Biochemist: A phenylalanine sits in a loop of our target, a DUF302 domain-containing protein from Actinomycetota, offering its ring to an 85-residue minibinder.

The target sequence is: MRALALVAACLVAATAASSARADGDPASDYLLVQRVFVPAEGALAASQQQALQKAVASANKSGFAIRVAVIYSSYDLGSVTVLWKKPQTYARFLGAELSFVYKQRLLVVMPNGFGFNWPKHPSTSEYAALAKVPLKRGTAGLIESATAAVQALSKSG

The binder starts as: SDREALLEIFDEFFARYPSGDPPDRDDVLERIRALSPANFPRYAAMFEAVQDALGELREIFSDPRELAEAYERLMDKLRARVLAL

Predicted complex (target, then binder):
Amino acid sequence: MRALALVAACLVAATAASSARADGDPASDYLLVQRVFVPAEGALAASQQQALQKAVASANKSGFAIRVAVIYSSYDLGSVTVLWKKPQTYARFLGAELSFVYKQRLLVVMPNGFGFNWPKHPSTSEYAALAKVPLKRGTAGLIESATAAVQALSKSG
Amino acid sequence: SDREALLEIFDEFFARYPSGDPPDRDDVLERIRALSPANFPRYAAMFEAVQDALGELREIFSDPRELAEAYERLMDKLRARVLAL
Repeated sequence: MRALALVAACLVAATAASSARADGDPASDYLLVQRVFVPAEGALAASQQQALQKAVASANKSGFAIRVAVIYSSYDLGSVTVLWKKPQTYARFLGAELSFVYKQRLLVVMPNGFGFNWPKHPSTSEYAALAKVPLKRGTAGLIESATAAVQALSKSG
Repeated sequence: SDREALLEIFDEFFARYPSGDPPDRDDVLERIRALSPANFPRYAAMFEAVQDALGELREIFSDPRELAEAYERLMDKLRARVLAL
């Protein structure tokens, strides 16, 4: 029974491994069921995290569906570090990875810029709005920038 | 179960997709419809979302090894989602 047990164990183990360890892409696993991904470095910025979560919850409550990933370092990307400092490409990647459970707006914030993805919609106006949002330094500043970006996007849409 | 049968249909499609010779799309959709006519709109939407996602990953990753890893990651998420239905 090794082949059948191996297949079943691989399916379950691969699912668990993808959701449990840095060997996957942590944001794509987390955002399957949550709206905001802030990596462990953000633990020192609890008030900024709360503000971001409230802004995202408020936007969603008003009908502006959005999920957010804040990426402070290549460590936050797990095994997809090739997309580090490519926030637009990473937003497309995340959008693809989430697409069979979530097809609405996705915002990525990295130290070098913003990424945005919304399947089957052009993003020209969203990137124009994001270009006006200040990108602050440090983990707390990056989370604050994410909050400002959510607010700017939800007001322009 | 219907979930296990759906997973087998999806796994067969994925096994051929990297080689550029996936099963015929209309045949796959007909198998999904026959499996569960009541759930067909939901299951067909998942299938089409995976096809769109695979196309995006091919545009994002030019390195074949990186693309293969992204495919497997997407398929792992799909399998987990199907089992949770």

Structural biologist: That is the target's Phe100, which the binder's third and fourth helices both touch. Every structure and binding effect here is a model's prediction, not an experimental result.

Biochemist: What happens with Arg73Ser and Lys77Gln, in the binder's fourth helix?

Structural biologist: The design ranks worse, so the starting binder remains the parent sequence. Lys77 forms salt bridges with the target's Asp29 and Glu97. Glutamine hydrogen-bonds to target Ser28 and Asp29 and still touches Phe100, but loses both bridges and the packing on Leu32. Ser73 trades a hydrogen bond to target Ser79 for one to Glu97. Removing two positive charges near acidic residues probably hurts.

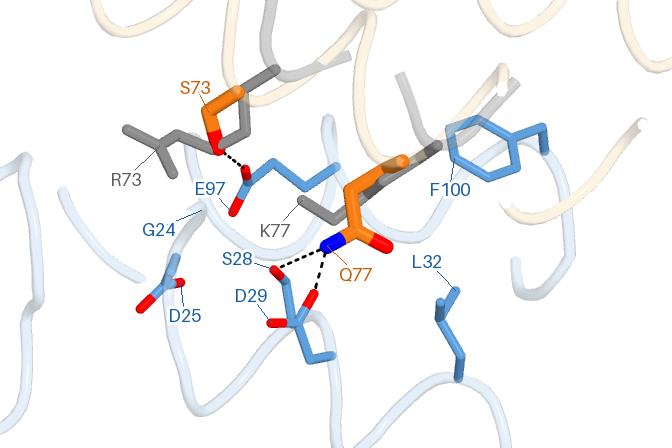
Lys77Gln and Arg73Ser near target Ser28, Asp29, Glu97 and Phe100, with old side chains gray, new ones orange and target residues blue. Dashes in these pictures mark polar contacts in a single prediction; only those that persist from model to model count as bonds in the text.

Biochemist: And Ala45Ser with Ala49Gly, in the third helix?

Structural biologist: Predicted affinity rises, and this becomes the parent sequence. Ala45 only grazes the target's Lys103, whereas serine hydrogen-bonds to it through both backbone and side chain. Gly49 gives up packing on target Phe100 but gains a backbone hydrogen bond to Ser99, perhaps because dropping the methyl allows a closer approach.

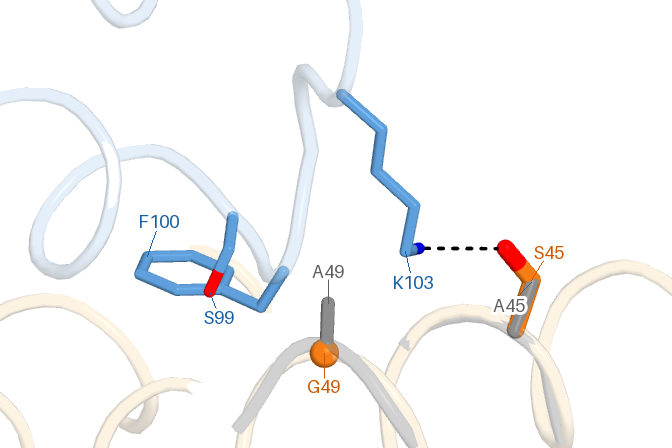
Ala49Gly and Ala45Ser, overlaid beside target Ser99, Phe100 and Lys103.

Biochemist: How about Glu56Met with Phe61Thr?

Structural biologist: That is expected to be a much weaker binder. In the parent sequence, Glu56 pairs with the target's Arg92 and touches Ala96, while Phe61, in the loop after the third helix, rests on target Phe93. The variant has no reliable placement, so I can't say which mutation matters more.

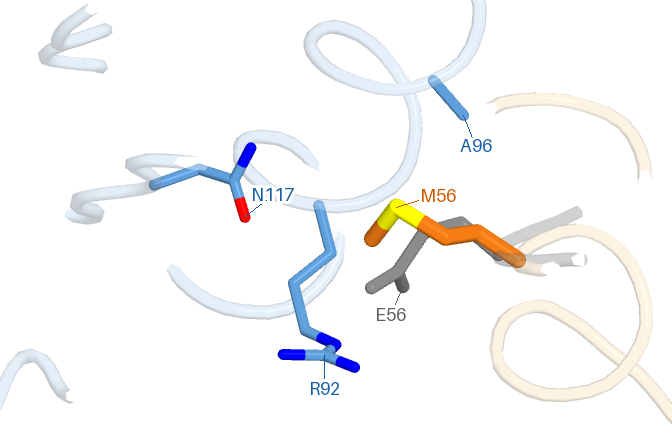
Glu56Met with target Arg92 and Ala96.

Biochemist: Suppose the third helix takes Ala53Gly and Glu56Thr.

Structural biologist: The pair is predicted to stabilize the complex and is carried forward. Thr56 packs against the target's Arg92 and Ala96 without the old salt bridge, so that bridge is dispensable here. Gly53 only brushes Ala96, where alanine packs. The binder's Val50 and Ile60 gain contacts with target Phe100 and Thr89, respectively, suggesting that smaller side chains let the helix settle.

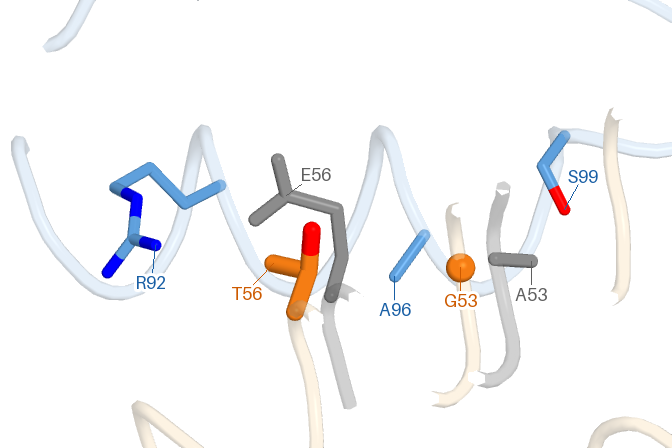
Glu56Thr and Ala53Gly facing target Arg92, Ala96 and Ser99.

Biochemist: What do Asp11Ser and Lys77Pro do?

Structural biologist: Predicted affinity falls sharply, and no dependable pose emerges. Asp11, in the first helix, hardly meets the target. Proline is the likelier cause, since it removes the lysine's charge and, lacking a backbone amide hydrogen, tends to disrupt a helix.

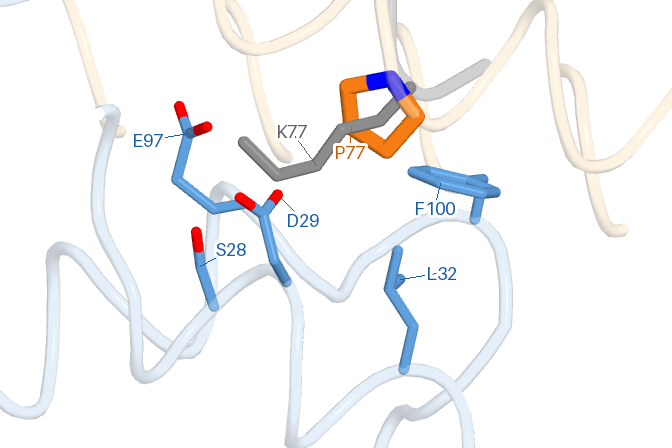
Lys77Pro laid onto the parent pose near target Ser28, Asp29 and Glu97.

Biochemist: And Gly49Ser with Leu57Asn?

Structural biologist: It ranks far worse. Ser49 adds contacts with the target's Ser99, Phe100 and Lys103, but the binder shifts and Ser45 loses its backbone bond to Lys103. Leu57 packs on target Phe93 and Ala96, whereas polar asparagine scarcely reaches Phe93. Lost hydrophobic packing or crowding at 49 could each be responsible.

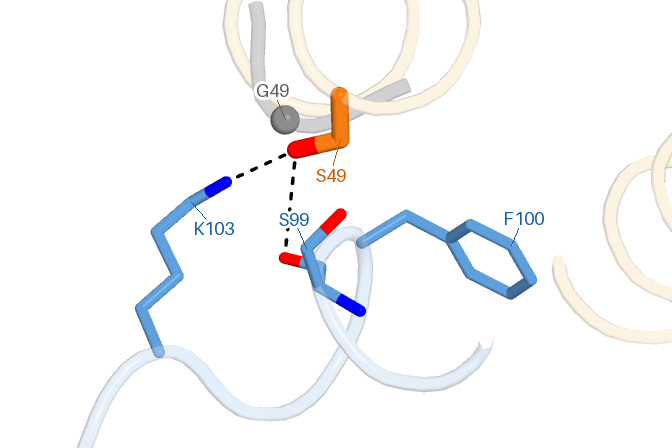
Gly49Ser beside target Ser99, Phe100 and Lys103.

Biochemist: What about Glu12Asp and Lys77Glu?

Structural biologist: They are predicted to destabilize the complex. Position 12 makes no lasting target contact with either residue. Glu77 still touches the target's Phe100, but loses the salt bridges and puts a negative charge near Asp29, which probably repels it.

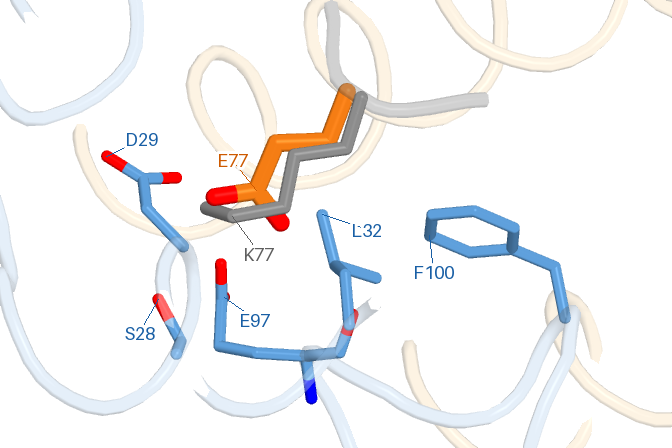
Lys77Glu among target Ser28, Asp29, Leu32, Glu97 and Phe100.

Biochemist: How does Gly49Asn fare alongside Ala68Leu?

Structural biologist: Predicted affinity drops steeply. Asn49 keeps the backbone bond to the target's Ser99 and leans on Lys103, while the binder's Ser45 loses both its bonds to that lysine. Leu68, in the fourth helix, newly touches target Cys10. Neither mutation is isolated, but both replacements for Gly49 coincide with disruption at Ser45, hinting at little spare room.

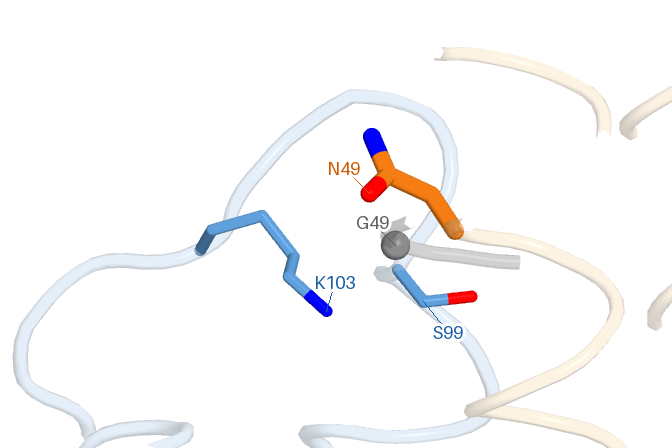
Gly49Asn next to target Ser99 and Lys103.

Biochemist: And Val50Gln with Lys77Val?

Structural biologist: A far weaker binder is expected, with no trustworthy pose to inspect. Both original residues pack on the target's Phe100. Glutamine makes one of them polar, and valine lacks the other's reach and charge, so either could contribute.

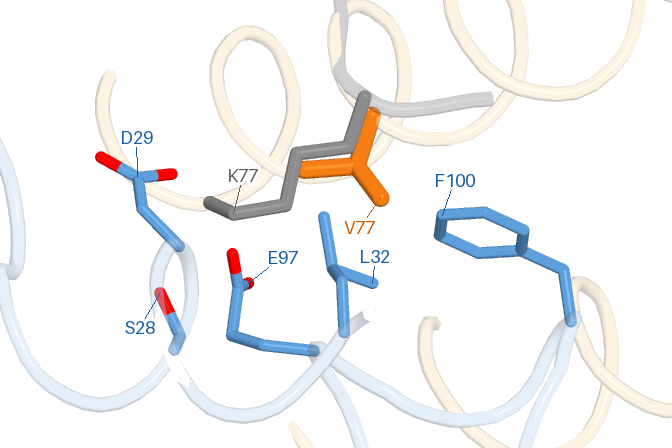
Lys77Val laid onto the parent pose near target Asp29, Glu97 and Phe100.

Biochemist: What follows from Ile60Leu and Asp76Tyr?

Structural biologist: The design ranks worse. Ile60, in the third helix, fits against the target's Thr89, Arg92 and Phe93; leucine, branched differently, misses Thr89. The pose moves, and the binder's Lys77 loses packing on target Asp29 and Leu32. Neither residue at 76 steadily touches the target, so shape at 60 is the more direct explanation.

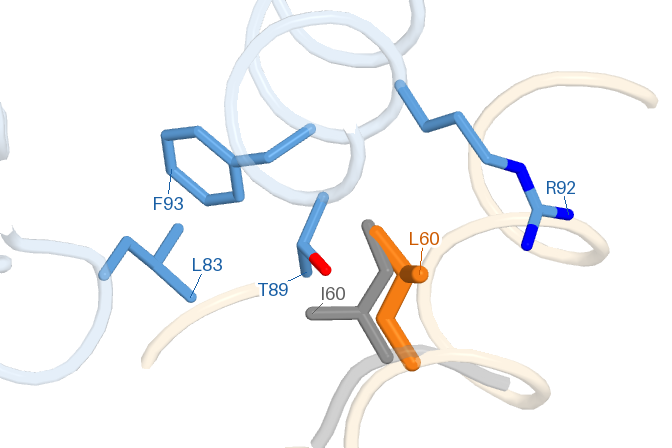
Ile60Leu with target Leu83, Thr89, Arg92 and Phe93.

Biochemist: And Leu57Met with Arg81Val?

Structural biologist: Predicted affinity rises, making this the new parent sequence. Val81, in the fourth helix, keeps arginine's contacts with the target's Phe100 and Val101 and adds Leu32, a hydrophobic patch that plausibly suits it. Met57 retains target Phe93 but leaves Ala96. The binder shifts, gaining a salt bridge from its Glu48 to target Lys120, while losing Gly49's bond to Ser99 and Ser45's side-chain bond to Lys103. The two mutations can't be credited separately.

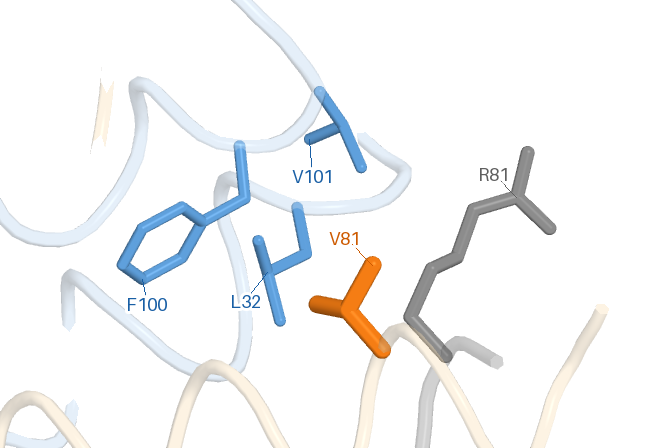
Arg81Val against target Leu32, Phe100 and Val101.

Biochemist: What of Val50Ala and Ala84Ser?

Structural biologist: This is expected to be a weaker binder. Ala50 packs on the target's Phe100, which Val50 now only skims, and position 84 stays clear of the target. Gly49 regains its bond to target Ser99, but the Glu48 bridge to Lys120 and Lys77's packing on Leu32 disappear, which may outweigh the gains.

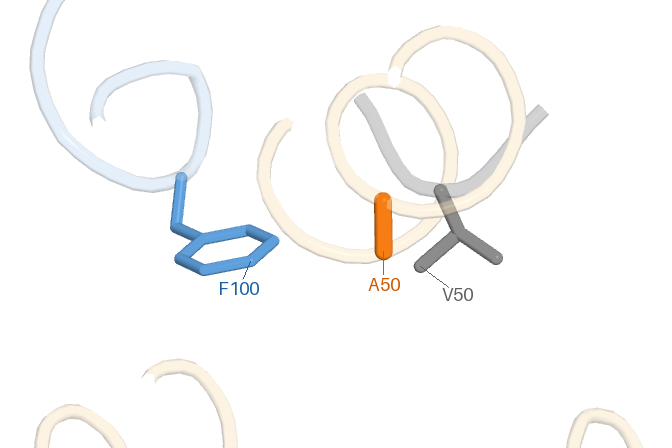
Val50Ala beside target Phe100.

Biochemist: And Arg42Leu with Met75Lys?

Structural biologist: Predicted affinity is essentially unchanged, and the parent sequence stays. These positions, in the third and fourth helices, have no persistent target contact before or after, which fits.

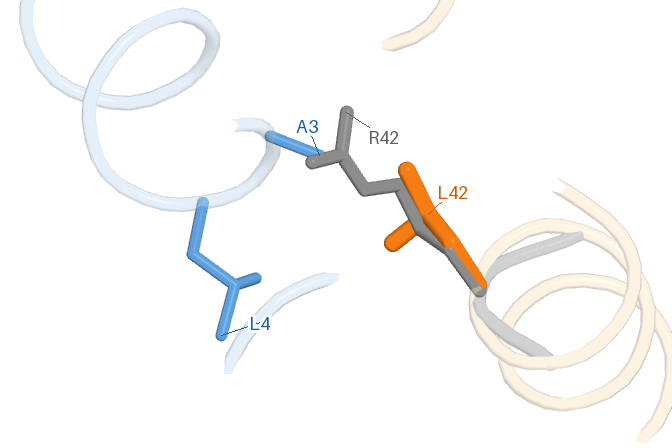
Arg42Leu, overlaid near target Ala3 and Leu4.

Biochemist: How do Glu66Met and Ala84Ser compare?

Structural biologist: They are predicted to destabilize the complex. Met66, in the fourth helix, packs on the target's Val82, which glutamate barely reaches, and Ser84 again makes no steady contact. Packing on target Phe100 increases too, so the local contacts don't explain the decline, though the binder's Glu48 again loses Lys120.

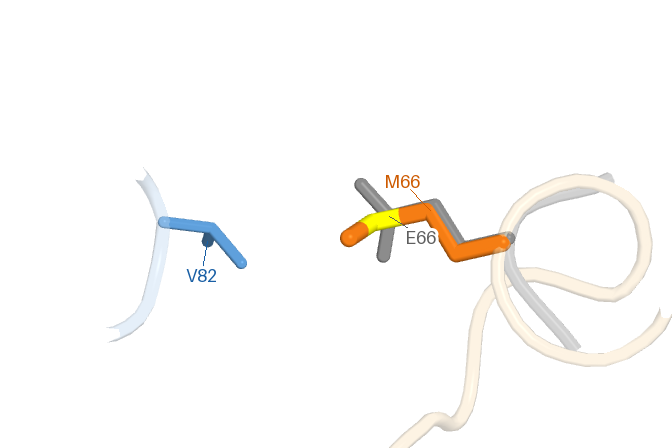
Glu66Met, overlaid beside target Val82.

Biochemist: And Val50Ala with Glu72Gln?

Structural biologist: That ranks worse. Ala50 again packs on the target's Phe100, while position 72, in the fourth helix, has no stable contact either way. The binder shifts, and its Arg73 gains a salt bridge to target Glu97 as Glu48 loses the one to Lys120. That recurring loss is suggestive, though it doesn't establish a cause.

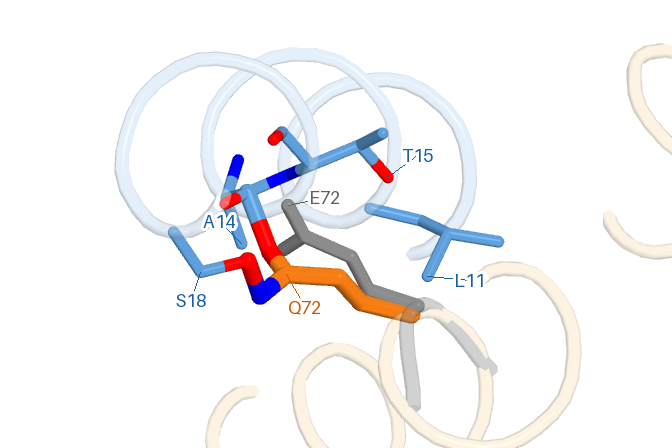
Glu72Gln, overlaid near target Leu11, Ala14, Thr15 and Ser18.

Biochemist: Which design is best overall?

Structural biologist: The one carrying Ala45Ser, Ala49Gly, Ala53Gly, Glu56Thr, Leu57Met and Arg81Val. It ranks far better than the start, and its interface is confidently predicted.

Its sequence is: SDREALLEIFDEFFARYPSGDPPDRDDVLERIRALSPANFPRYASMFEGVQDGLGTMREIFSDPRELAEAYERLMDKLRAVVLAL

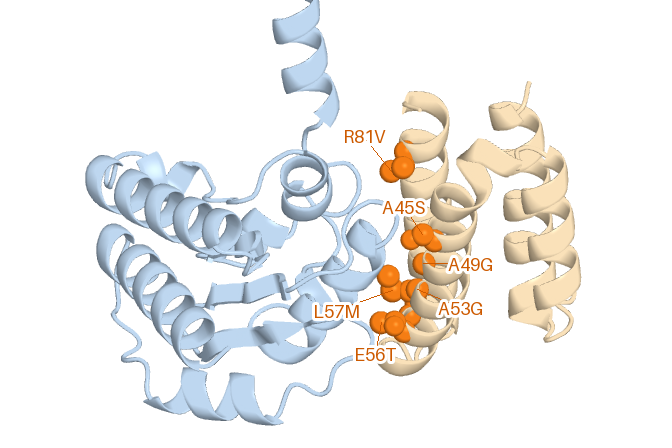
The final complex, with the target pale blue, the binder pale orange and side chains that differ from the start as orange spheres.

Biochemist: So what does this target want from a binder?

Structural biologist: The predictions favor hydrophobic cover for two target phenylalanines: binder Leu74, Leu78 and Val81 around Phe100, and Met57, Ile60 and Phe61 on Phe93. They favor lysine at binder position 77, whose chain packs on Leu32 and Phe100 while its tip meets Ser28 and Asp29. Along the third helix they prefer small residues, namely Ser45, Gly49, Gly53 and Thr56, with acidic Glu48 and Asp52 facing target Lys120 and Glu59 facing Arg92.

Mutations come in pairs, so single positions remain uncertain. Still, the predictions argue against replacing Lys77, enlarging Gly49, changing Val50 or Ile60, or putting polar residues at 57 and 61, against the target's Phe93.